Researcher: The target is a Clp R domain-containing protein from Mycobacteriaceae: MMVAGAPLPRGDMSTAQLARALGTLDESAKAAVTAAHYEAYRYGSGFLGSVHLLLGLLADTGEPMTSSLTRNGAAPEIIRSHFEQVYGAQSHDPPHVMHLPYNLHAKAILINAANCSCGCGTSHTGTDDLWRALADAVGSVATRVLAELGQLGHVHRGLPERAKGCRPSQR

The starting nanobody, numbered sequentially along its chain: EVQLVESGGGLVQAGGSLGLSCSASGLTSRINTLGWYRQAPGKQREFVARINNLLIANYADTVKGRFTISRDNAKNTVYLQMNSLKPEDTAVYYCSSHDDNFRRYWGQGTLVTVSS

In silico complex, binder last:
């Protein structure tokens, strides 16, 4: 199965690709993924998916995209409330920490963010790379939530243009 | 295409026990959560219990210690054992499922009546 605009590996996405993608996160991106794990535990999901990554990115209210969404009428609380109301998600006190599988969209977002990151001299994945890959993950819960709130176009417009000549990381 | 079929509802005296089951068919992902909600006359539908694909269960505070949820992954069947039933547990109980895209499905409901 392929997702338009951002190809997904055909159901055989490797653990090594995900581990490499997680290893290239800068400190702010690591914090966002850590927060995404907390969100998955909070909702009793049994997996880490695109909406947990979205909520994890939003956990830093000082992050530029989070501030921009707030000014555009979609503060993190609005986005969380929409997810809960529309998708029937119930929050609760999280259980003890456990390993969660990443679902197909979350893996693709992390791998695509790592493959498309660009930096002068070193390739580290930042929150802008995560936001871009997340916004490009057509069919994911994250893009549906943002689109339902009228924010997906706003997210796309708020991201720096990708530098010309960015190359995927080598395998 | 996804279908949830509840069974086990009925009339029971306060203090009694009742077991509900729900057979799920047509699920497209092994990553899913099965659960139970209930709706009493004149009230909004409320969460009762859920159990995810990792067998982690969560319960509403009003049923903790009295209700137990379990699932059989091979049959995609979820069970709710209800003990120490009270008249306020009287409701239509709905089976629910959602997958890892949070697509949610509902059964038709089964009535549980707890008489004093």
């Amino acid at each position: 199965m392929m997702v338009a605009g951002a190809p997904l590996p055909r159901g055989d996405m490797s653990t090594a690709q995900l581990a490499r993608a997680l290893g290239t996160l800068d400190e702010s991106a690591k914090a966002a993924v850590t927060a995404a794990h907390y969100e998955a535990y909070r909702y009793g999901s049994g997996f880490l998916g695109s909406v947990h990554l979205l909520l994890g990115l939003l956990a830093d209210t000082g992050e530029p995209m989070t501030s921009s969404l707030t000014r555009n009428g979609a503060a993190p609380e609005i986005i969380r409330s929409h997810f809960e109301q529309v998708y029937g998600a119930q929050s609760h006190d999280p259980p003890h920490v456990m390993h969660l599988p990443y679902n197909l969209h979350a893996k693709a977002i992390l791998i695509n963010a790592a493959n498309c990151s660009c930096g002068c001299g070193t390739s580290h994945t930042g929150t802008d790379d995560l936001w871009r890959a997340l916004a490009d993950a057509v069919g994911s819960v994250a893009t549906r939530v943002l689109a339902e709130l009228g924010q997906l176009g706003h997210v796309h417009r708020g991201l720096p243009e990708r530098a010309k000549g960015c190359r995927p990381s080598q395998r | 295409e996804v279908q949830l079929v509840e069974s086990g509802g009925g009339l029971v005296q306060a203090g009694g026990s009742l077991g509900l089951s729900c057979s799920a068919s047509g699920l497209t992902s092994r990553i899913n959560t099965l659960g139970w909600y209930r709706q009493a006359p004149g009230k909004q539908r409320e969460f009762v219990a859920r159990i995810n694909n990792l067998l982690i269960a969560n319960y509403a505070d009003t049923v903790k210690g009295r209700f137990t949820i379990s699932r059989d992954n091979a049959k995609n069947t979820v069970y709710l054992q209800m003990n120490s039933l009270k008249p306020e547990d009287t409701a239509v109980y709905y089976c629910s499922s959602h997958d890892d895209n949070f697509r949610r499905y509902w059964g038709q409901g089964t009535l549980v009546t707890v008489s004093s």

All structures and binding outcomes here are computed predictions, not measurements.

Would N52→S in CDR2 be a predicted gain or loss for binding?

Modeller: A large predicted loss. The binder's N52 hydrogen-bonds to the backbone of target G44 and rests against G46, both in a loop. With serine, no reliable binding pose emerges, perhaps because it is too short to reach that backbone. The starting sequence remains the working design.

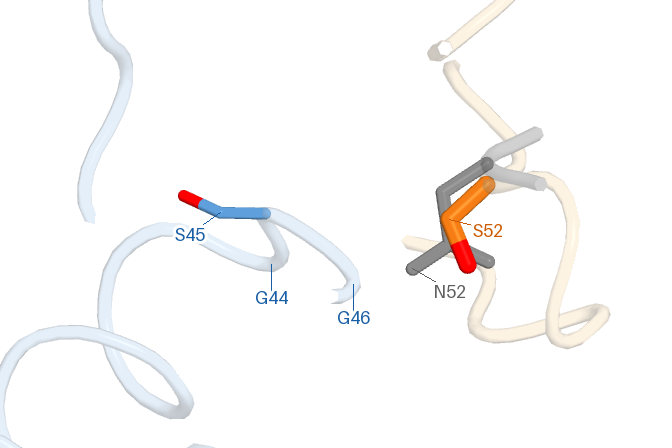
N52→S beside target G44, S45 and G46, with the old side chain gray, the new one orange and target residues blue. Only one of the repeated predictions is pictured each time, with dashes for its possible hydrogen bonds; the text goes by what most predictions agree on, which may be fewer bonds.

Researcher: What is the expected impact of D100→G in CDR3?

Modeller: Predicted binding strength falls sharply. The binder's D100 lies against target F47 and N103, and its backbone hydrogen-bonds to N103. The glycine variant has no dependable placement. Removing the side chain probably sacrifices packing and makes CDR3 floppier, so aspartate stays.

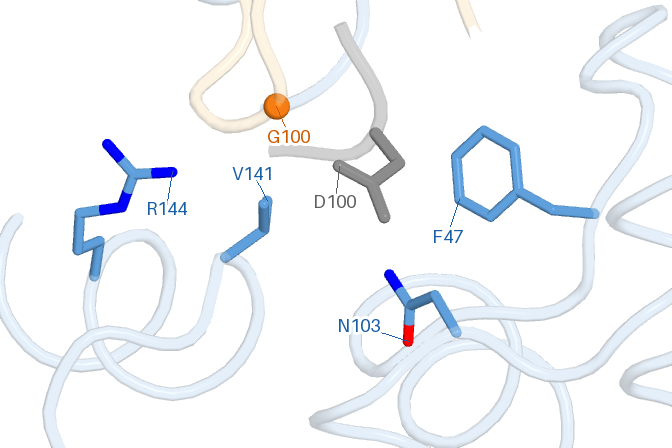
D100→G, overlaid on the earlier pose, near target F47, N103, V141 and R144.

Researcher: Could F102→V, also in CDR3, cost the binder some grip?

Modeller: Yes, the predicted grip loosens greatly. The binder's F102 sits in a largely hydrophobic pocket formed by target F47, V51, H52, F83, Y87 and V141. Valine is hydrophobic too, but probably too small to span it, and the pose becomes uncertain. The change is dropped.

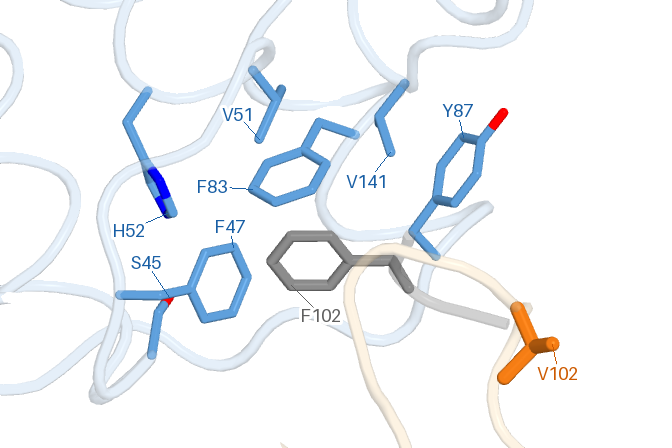
F102→V, overlaid on the earlier pose, among target F47, V51, H52, F83, Y87 and V141.

Researcher: Is I31→F in CDR1 harmful or helpful?

Modeller: Helpful, according to the prediction. Isoleucine touches only target F47, while phenylalanine also reaches P101 and N103. A broad, flat ring seems to cover this loop surface better. The binder's N53 also gains packing and a backbone hydrogen bond at target G46, although D100 loses its backbone bond to N103. F31 joins the working design.

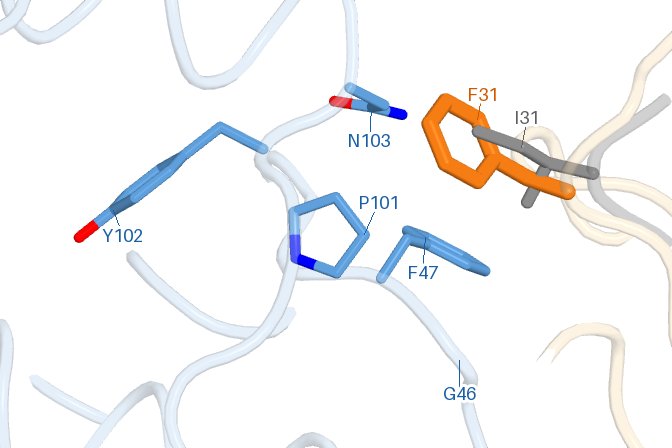
I31→F beside target F47, P101 and N103.

Researcher: Consider F31→Y. Does it raise, lower or preserve predicted binding?

Modeller: It roughly preserves it. Tyrosine meets the same target residues, F47, P101 and N103, and its hydroxyl finds no new hydrogen bond. The shared ring appears to be what matters. The working design keeps phenylalanine.

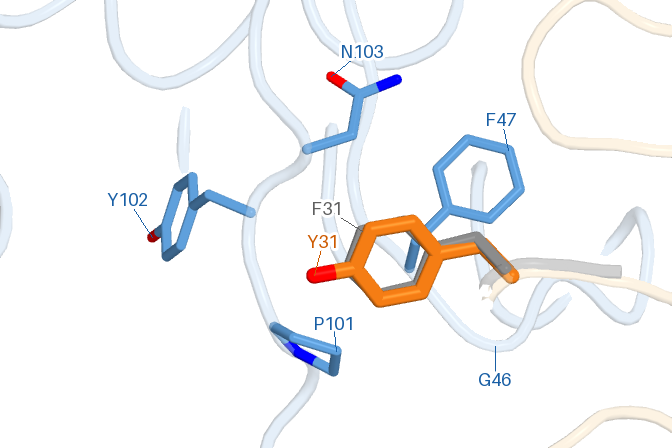
F31→Y beside target F47, P101 and N103.

Researcher: Would F102→H be a gain or a loss?

Modeller: A heavy loss in predicted binding. In the working design, F102 nestles against target F47, F83 and Y87. Histidine keeps a ring, but a smaller, more polar one that likely suits these aromatic neighbours poorly. No convincing pose forms, and the change is set aside.

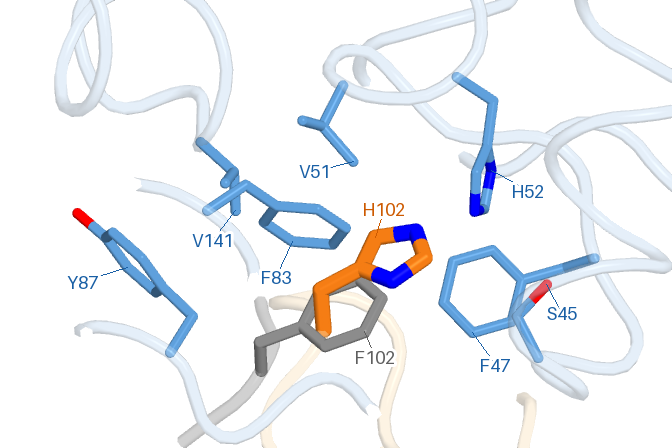
F102→H among target F47, V51, F83, Y87 and V141.

Researcher: How do F31→V, N52→L and Y59→V together affect binding strength?

Modeller: It is predicted to drop steeply, and the binder has no trustworthy pose. Valine removes the ring covering target F47, P101 and N103. Leucine cannot make N52's hydrogen bond to target G44. Y59, in CDR2, only grazes target H92. The first two look the likelier causes, but this variant cannot separate them. None is kept.

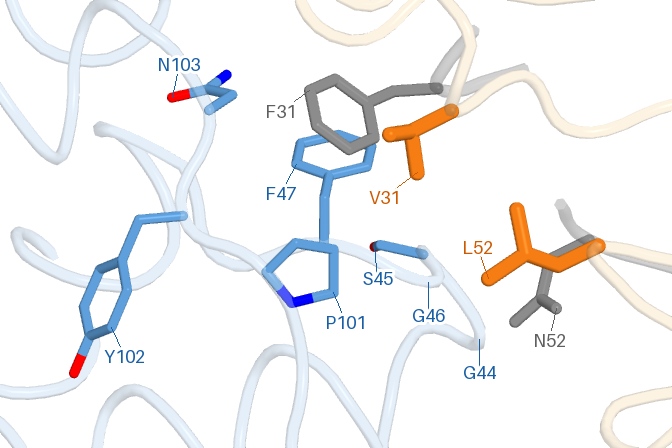
F31→V and N52→L near target G44, S45, G46, F47, P101 and N103.

Researcher: Could D100→S weaken the binder's hold?

Modeller: Yes, the modelled hold is far weaker, with no clear pose. D100 now hydrogen-bonds to target N103 through its side chain, besides packing against it and target F47. Serine is polar, but may lack the reach or charge to substitute. Aspartate remains.

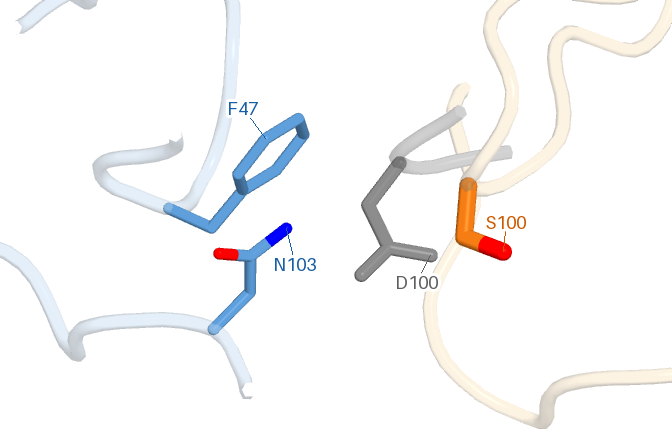
D100→S, overlaid on the earlier pose, beside target F47 and N103.

Researcher: Does F31→G help or harm?

Modeller: It harms predicted binding severely. Glycine leaves no side chain to lie across target F47, P101 and N103, and may also loosen CDR1. The binder's placement becomes unreliable, so F31 stays.

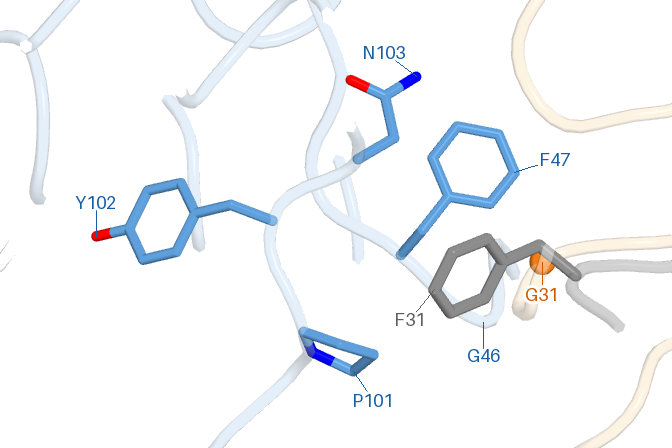
F31→G beside target F47, P101 and N103.

Researcher: Take F102→W. Does binding rise, fall or hold?

Modeller: It is predicted to rise. Tryptophan keeps target F83 and Y87 as neighbours, gives up target F47, and reaches Y43, A89 and V141. The binder's R50 also comes to rest on target G44. The larger ring system probably fills the pocket more completely, which fits the losses with valine and histidine. W102 enters the working design.

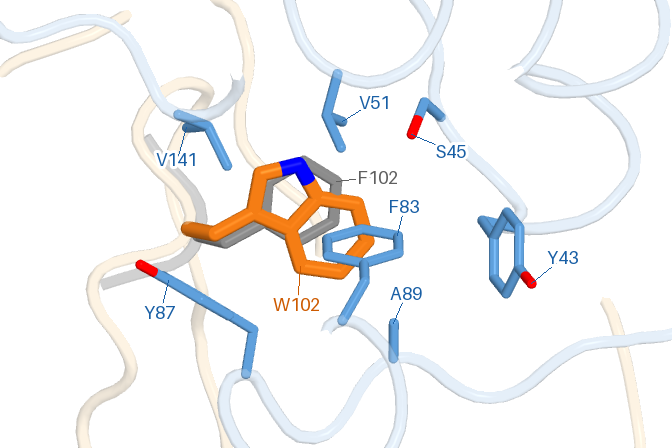
F102→W among target Y43, F83, Y87, A89 and V141.

Researcher: Would F31→N, L54→F and D100→N amount to a gain or a loss?

Modeller: A large predicted loss, without a credible pose. Position 31 trades its ring for a small polar group. L54, which lies on target G46 from CDR2, becomes bulkier. Position 100 keeps roughly its shape beside target N103 but loses its charge. Any of these could contribute, and all are discarded.

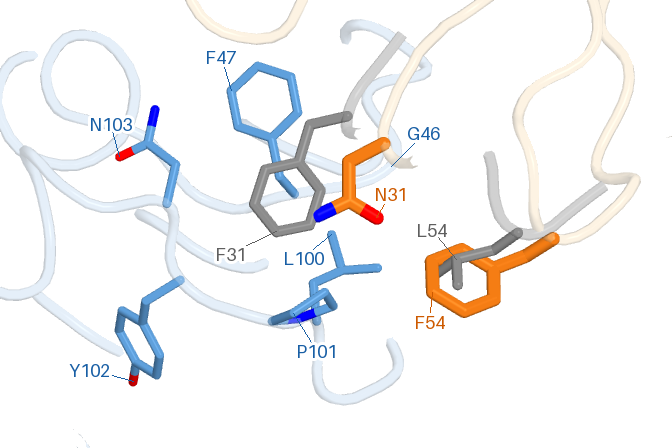
F31→N and L54→F near target G46, F47, P101 and N103.

Researcher: What impact do R30→S and T33→L in CDR1, with Y59→H, have?

Modeller: Predicted binding strength increases. T33 only brushes target G44, whereas leucine settles against it. Positions 30 and 59 have no lasting target contact before or after. Elsewhere, the binder's N52 and H98 gain hydrogen bonds to the backbones of target S45 and Y87 respectively, and D100 recovers its backbone bond to N103. Leucine's extra reach is a plausible cause, though it is not isolated. All three are carried forward.

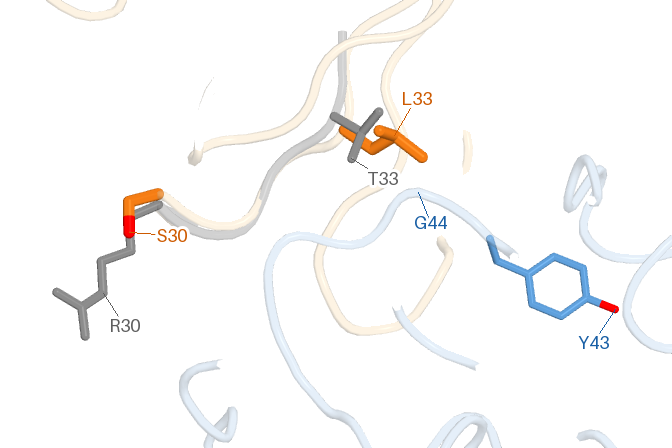
T33→L and R30→S, shown with target Y43 and G44.

Researcher: Could R50→V, N52→F and D100→E cost any grip?

Modeller: Yes, much of the predicted grip goes, and no pose is dependable. R50, in CDR2, hydrogen-bonds to the backbones of target R42, Y43 and Q90, and N52 to those of G44 and S45. Neither valine nor phenylalanine has a side chain that can do this. Glutamate keeps D100's charge but may overshoot target N103. Their separate effects are unknown, and the working design stands.

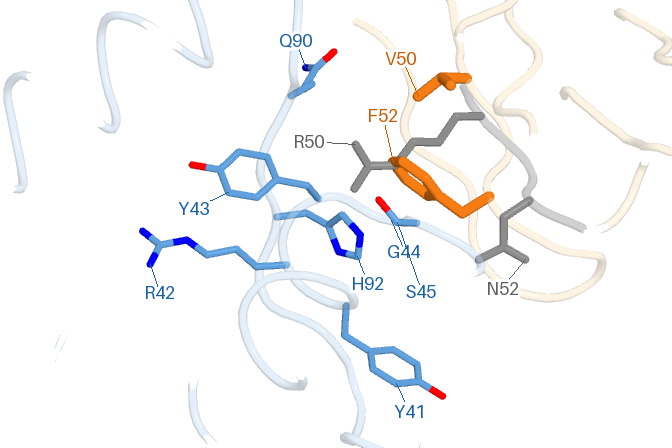
N52→F and R50→V near target R42, Y43, G44, S45 and Q90.

Researcher: Are L33→Y, N53→L and N101→D harmful or helpful together?

Modeller: Very harmful, the prediction suggests. Y33 trades packing on target G44 for hydrogen bonds to the backbones of Y43 and Q90, while L53 still lies on G46. In CDR3, N101 hydrogen-bonds to the backbones of target G139 and V141. Aspartate, lacking the amide donor, loses those bonds and engages target H105 instead. The pose shifts, and despite some new packing nearby, F31 leaves target F47, P101 and N103 entirely. The new contacts apparently fail to compensate, so none of these changes is kept.

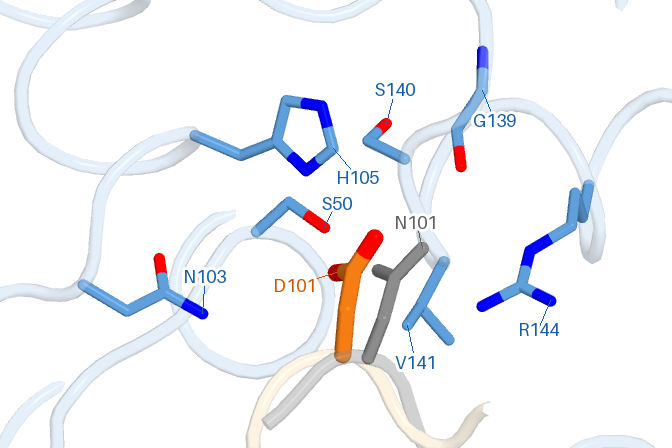
N101→D near target H105, G139, S140, V141 and R144.

Researcher: Consider N58→L in CDR2. Does it raise, lower or preserve binding?

Modeller: It lowers predicted binding. Both side chains touch target H92, so that contact does not explain it. However, the binder's L33 and R50 come away from target G44, and R50 loses its bond to the R42 backbone. Leucine may disturb how its neighbours sit. N58 stays.

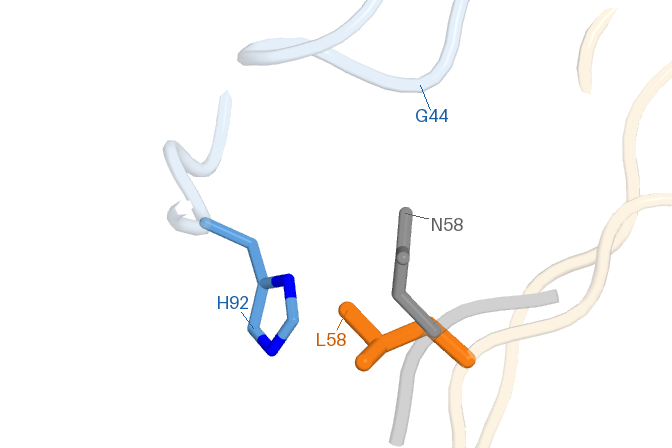
N58→L near target G44 and H92.

Researcher: Would N52→I, D100→Y and N101→L bring a gain or a loss?

Modeller: A major predicted loss, with the binder in a different pose altogether. I52 now touches target A35 and Y38, Y100 meets L22, L25 and K30, and L101 meets L22. The original polar side chains bonded to target G44, S45, N103, G139 and V141, so replacing them together probably removes much of what specifies the site. The variant is dropped.

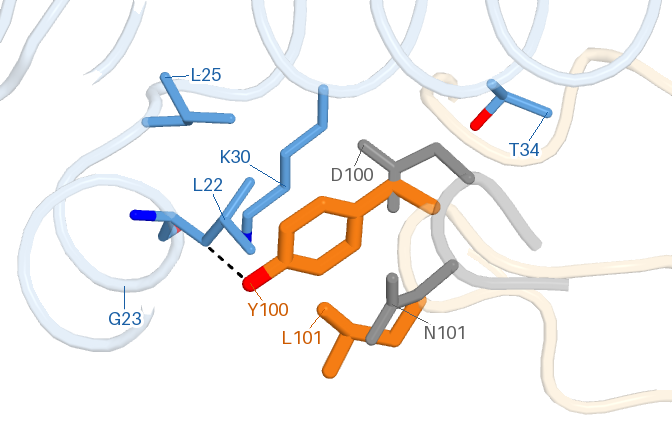
D100→Y and N101→L, with the two binders superimposed, near target L22, L25 and K30.

Researcher: What happens to binding strength with L33→E, I56→L and H98→V?

Modeller: It is predicted to decrease. Charged E33 only skims target Y43 and G44. In CDR2, L56 loses isoleucine's contact with target Y41, and in CDR3, V98 cannot make histidine's bond to the target Y87 backbone. The binder's R50 gains a bond to target H92 but loses the one to R42, and N52 lets go of S45. Several small losses may add up, and the working design is unchanged.

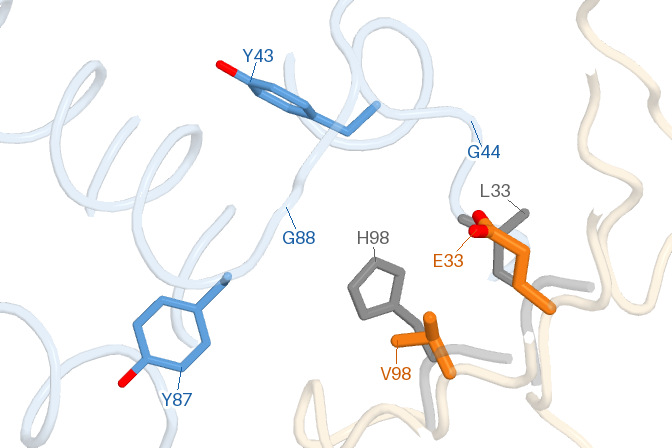
L33→E and H98→V near target Y43, G44, Y87 and G88.

Researcher: Could R50→F loosen the grip?

Modeller: Yes, the predicted grip loosens greatly. Phenylalanine rests on target Q90 but forfeits arginine's bonds to the backbones of R42, Y43 and Q90. The binder's L33, N53 and I56 also lose their packing, although its Y37 gains a bond to the target G88 backbone. This spot seems to need a long hydrogen-bond donor, so R50 is retained.

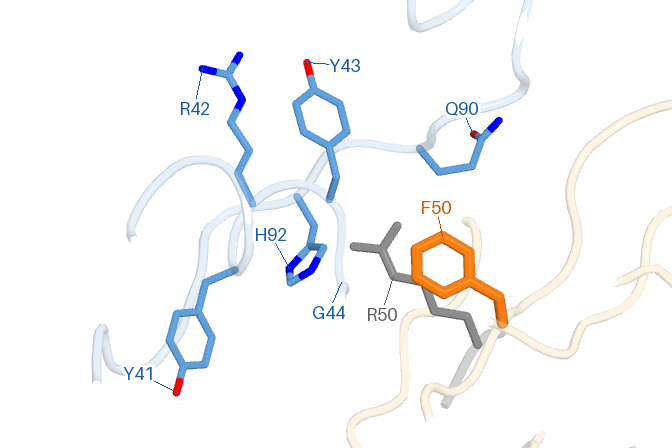
R50→F near target R42, Y43, G44 and Q90.

Researcher: Which design comes out best overall?

Modeller: The one combining R30→S, I31→F, T33→L, Y59→H and F102→W. It has a confidently modelled interface and is predicted to bind far better than the start: EVQLVESGGGLVQAGGSLGLSCSASGLTSSFNLLGWYRQAPGKQREFVARINNLLIANHADTVKGRFTISRDNAKNTVYLQMNSLKPEDTAVYYCSSHDDNWRRYWGQGTLVTVSS

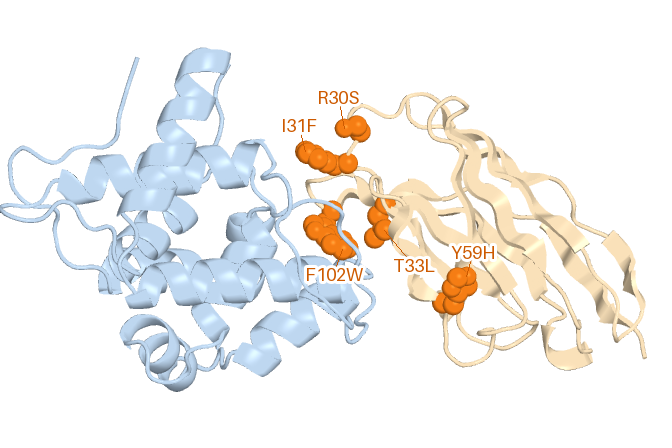
The final complex, with the target pale blue, the binder pale orange and side chains that differ from the start as orange spheres.

Researcher: What does this target want from a binder?

Modeller: The predictions favor two aromatic anchors. Binder position 102 does best with tryptophan, in the pocket lined by target Y43, V51, F83, Y87, A89 and V141. Position 31 suits phenylalanine or tyrosine, lying across target F47, P101 and N103.

Around these, they favor polar side chains of the appropriate length: R50 and N52 bonding to the target backbone from R42 to S45, and D100 against target N103. N58 is also preferred to leucine. L33, I56, H98 and N101 look useful, though they change only in combinations.

They disfavor smaller residues at either anchor, shortening N52 or D100, and swapping the hydrogen-bonding side chains for hydrophobic ones, which cannot satisfy the backbone this target presents.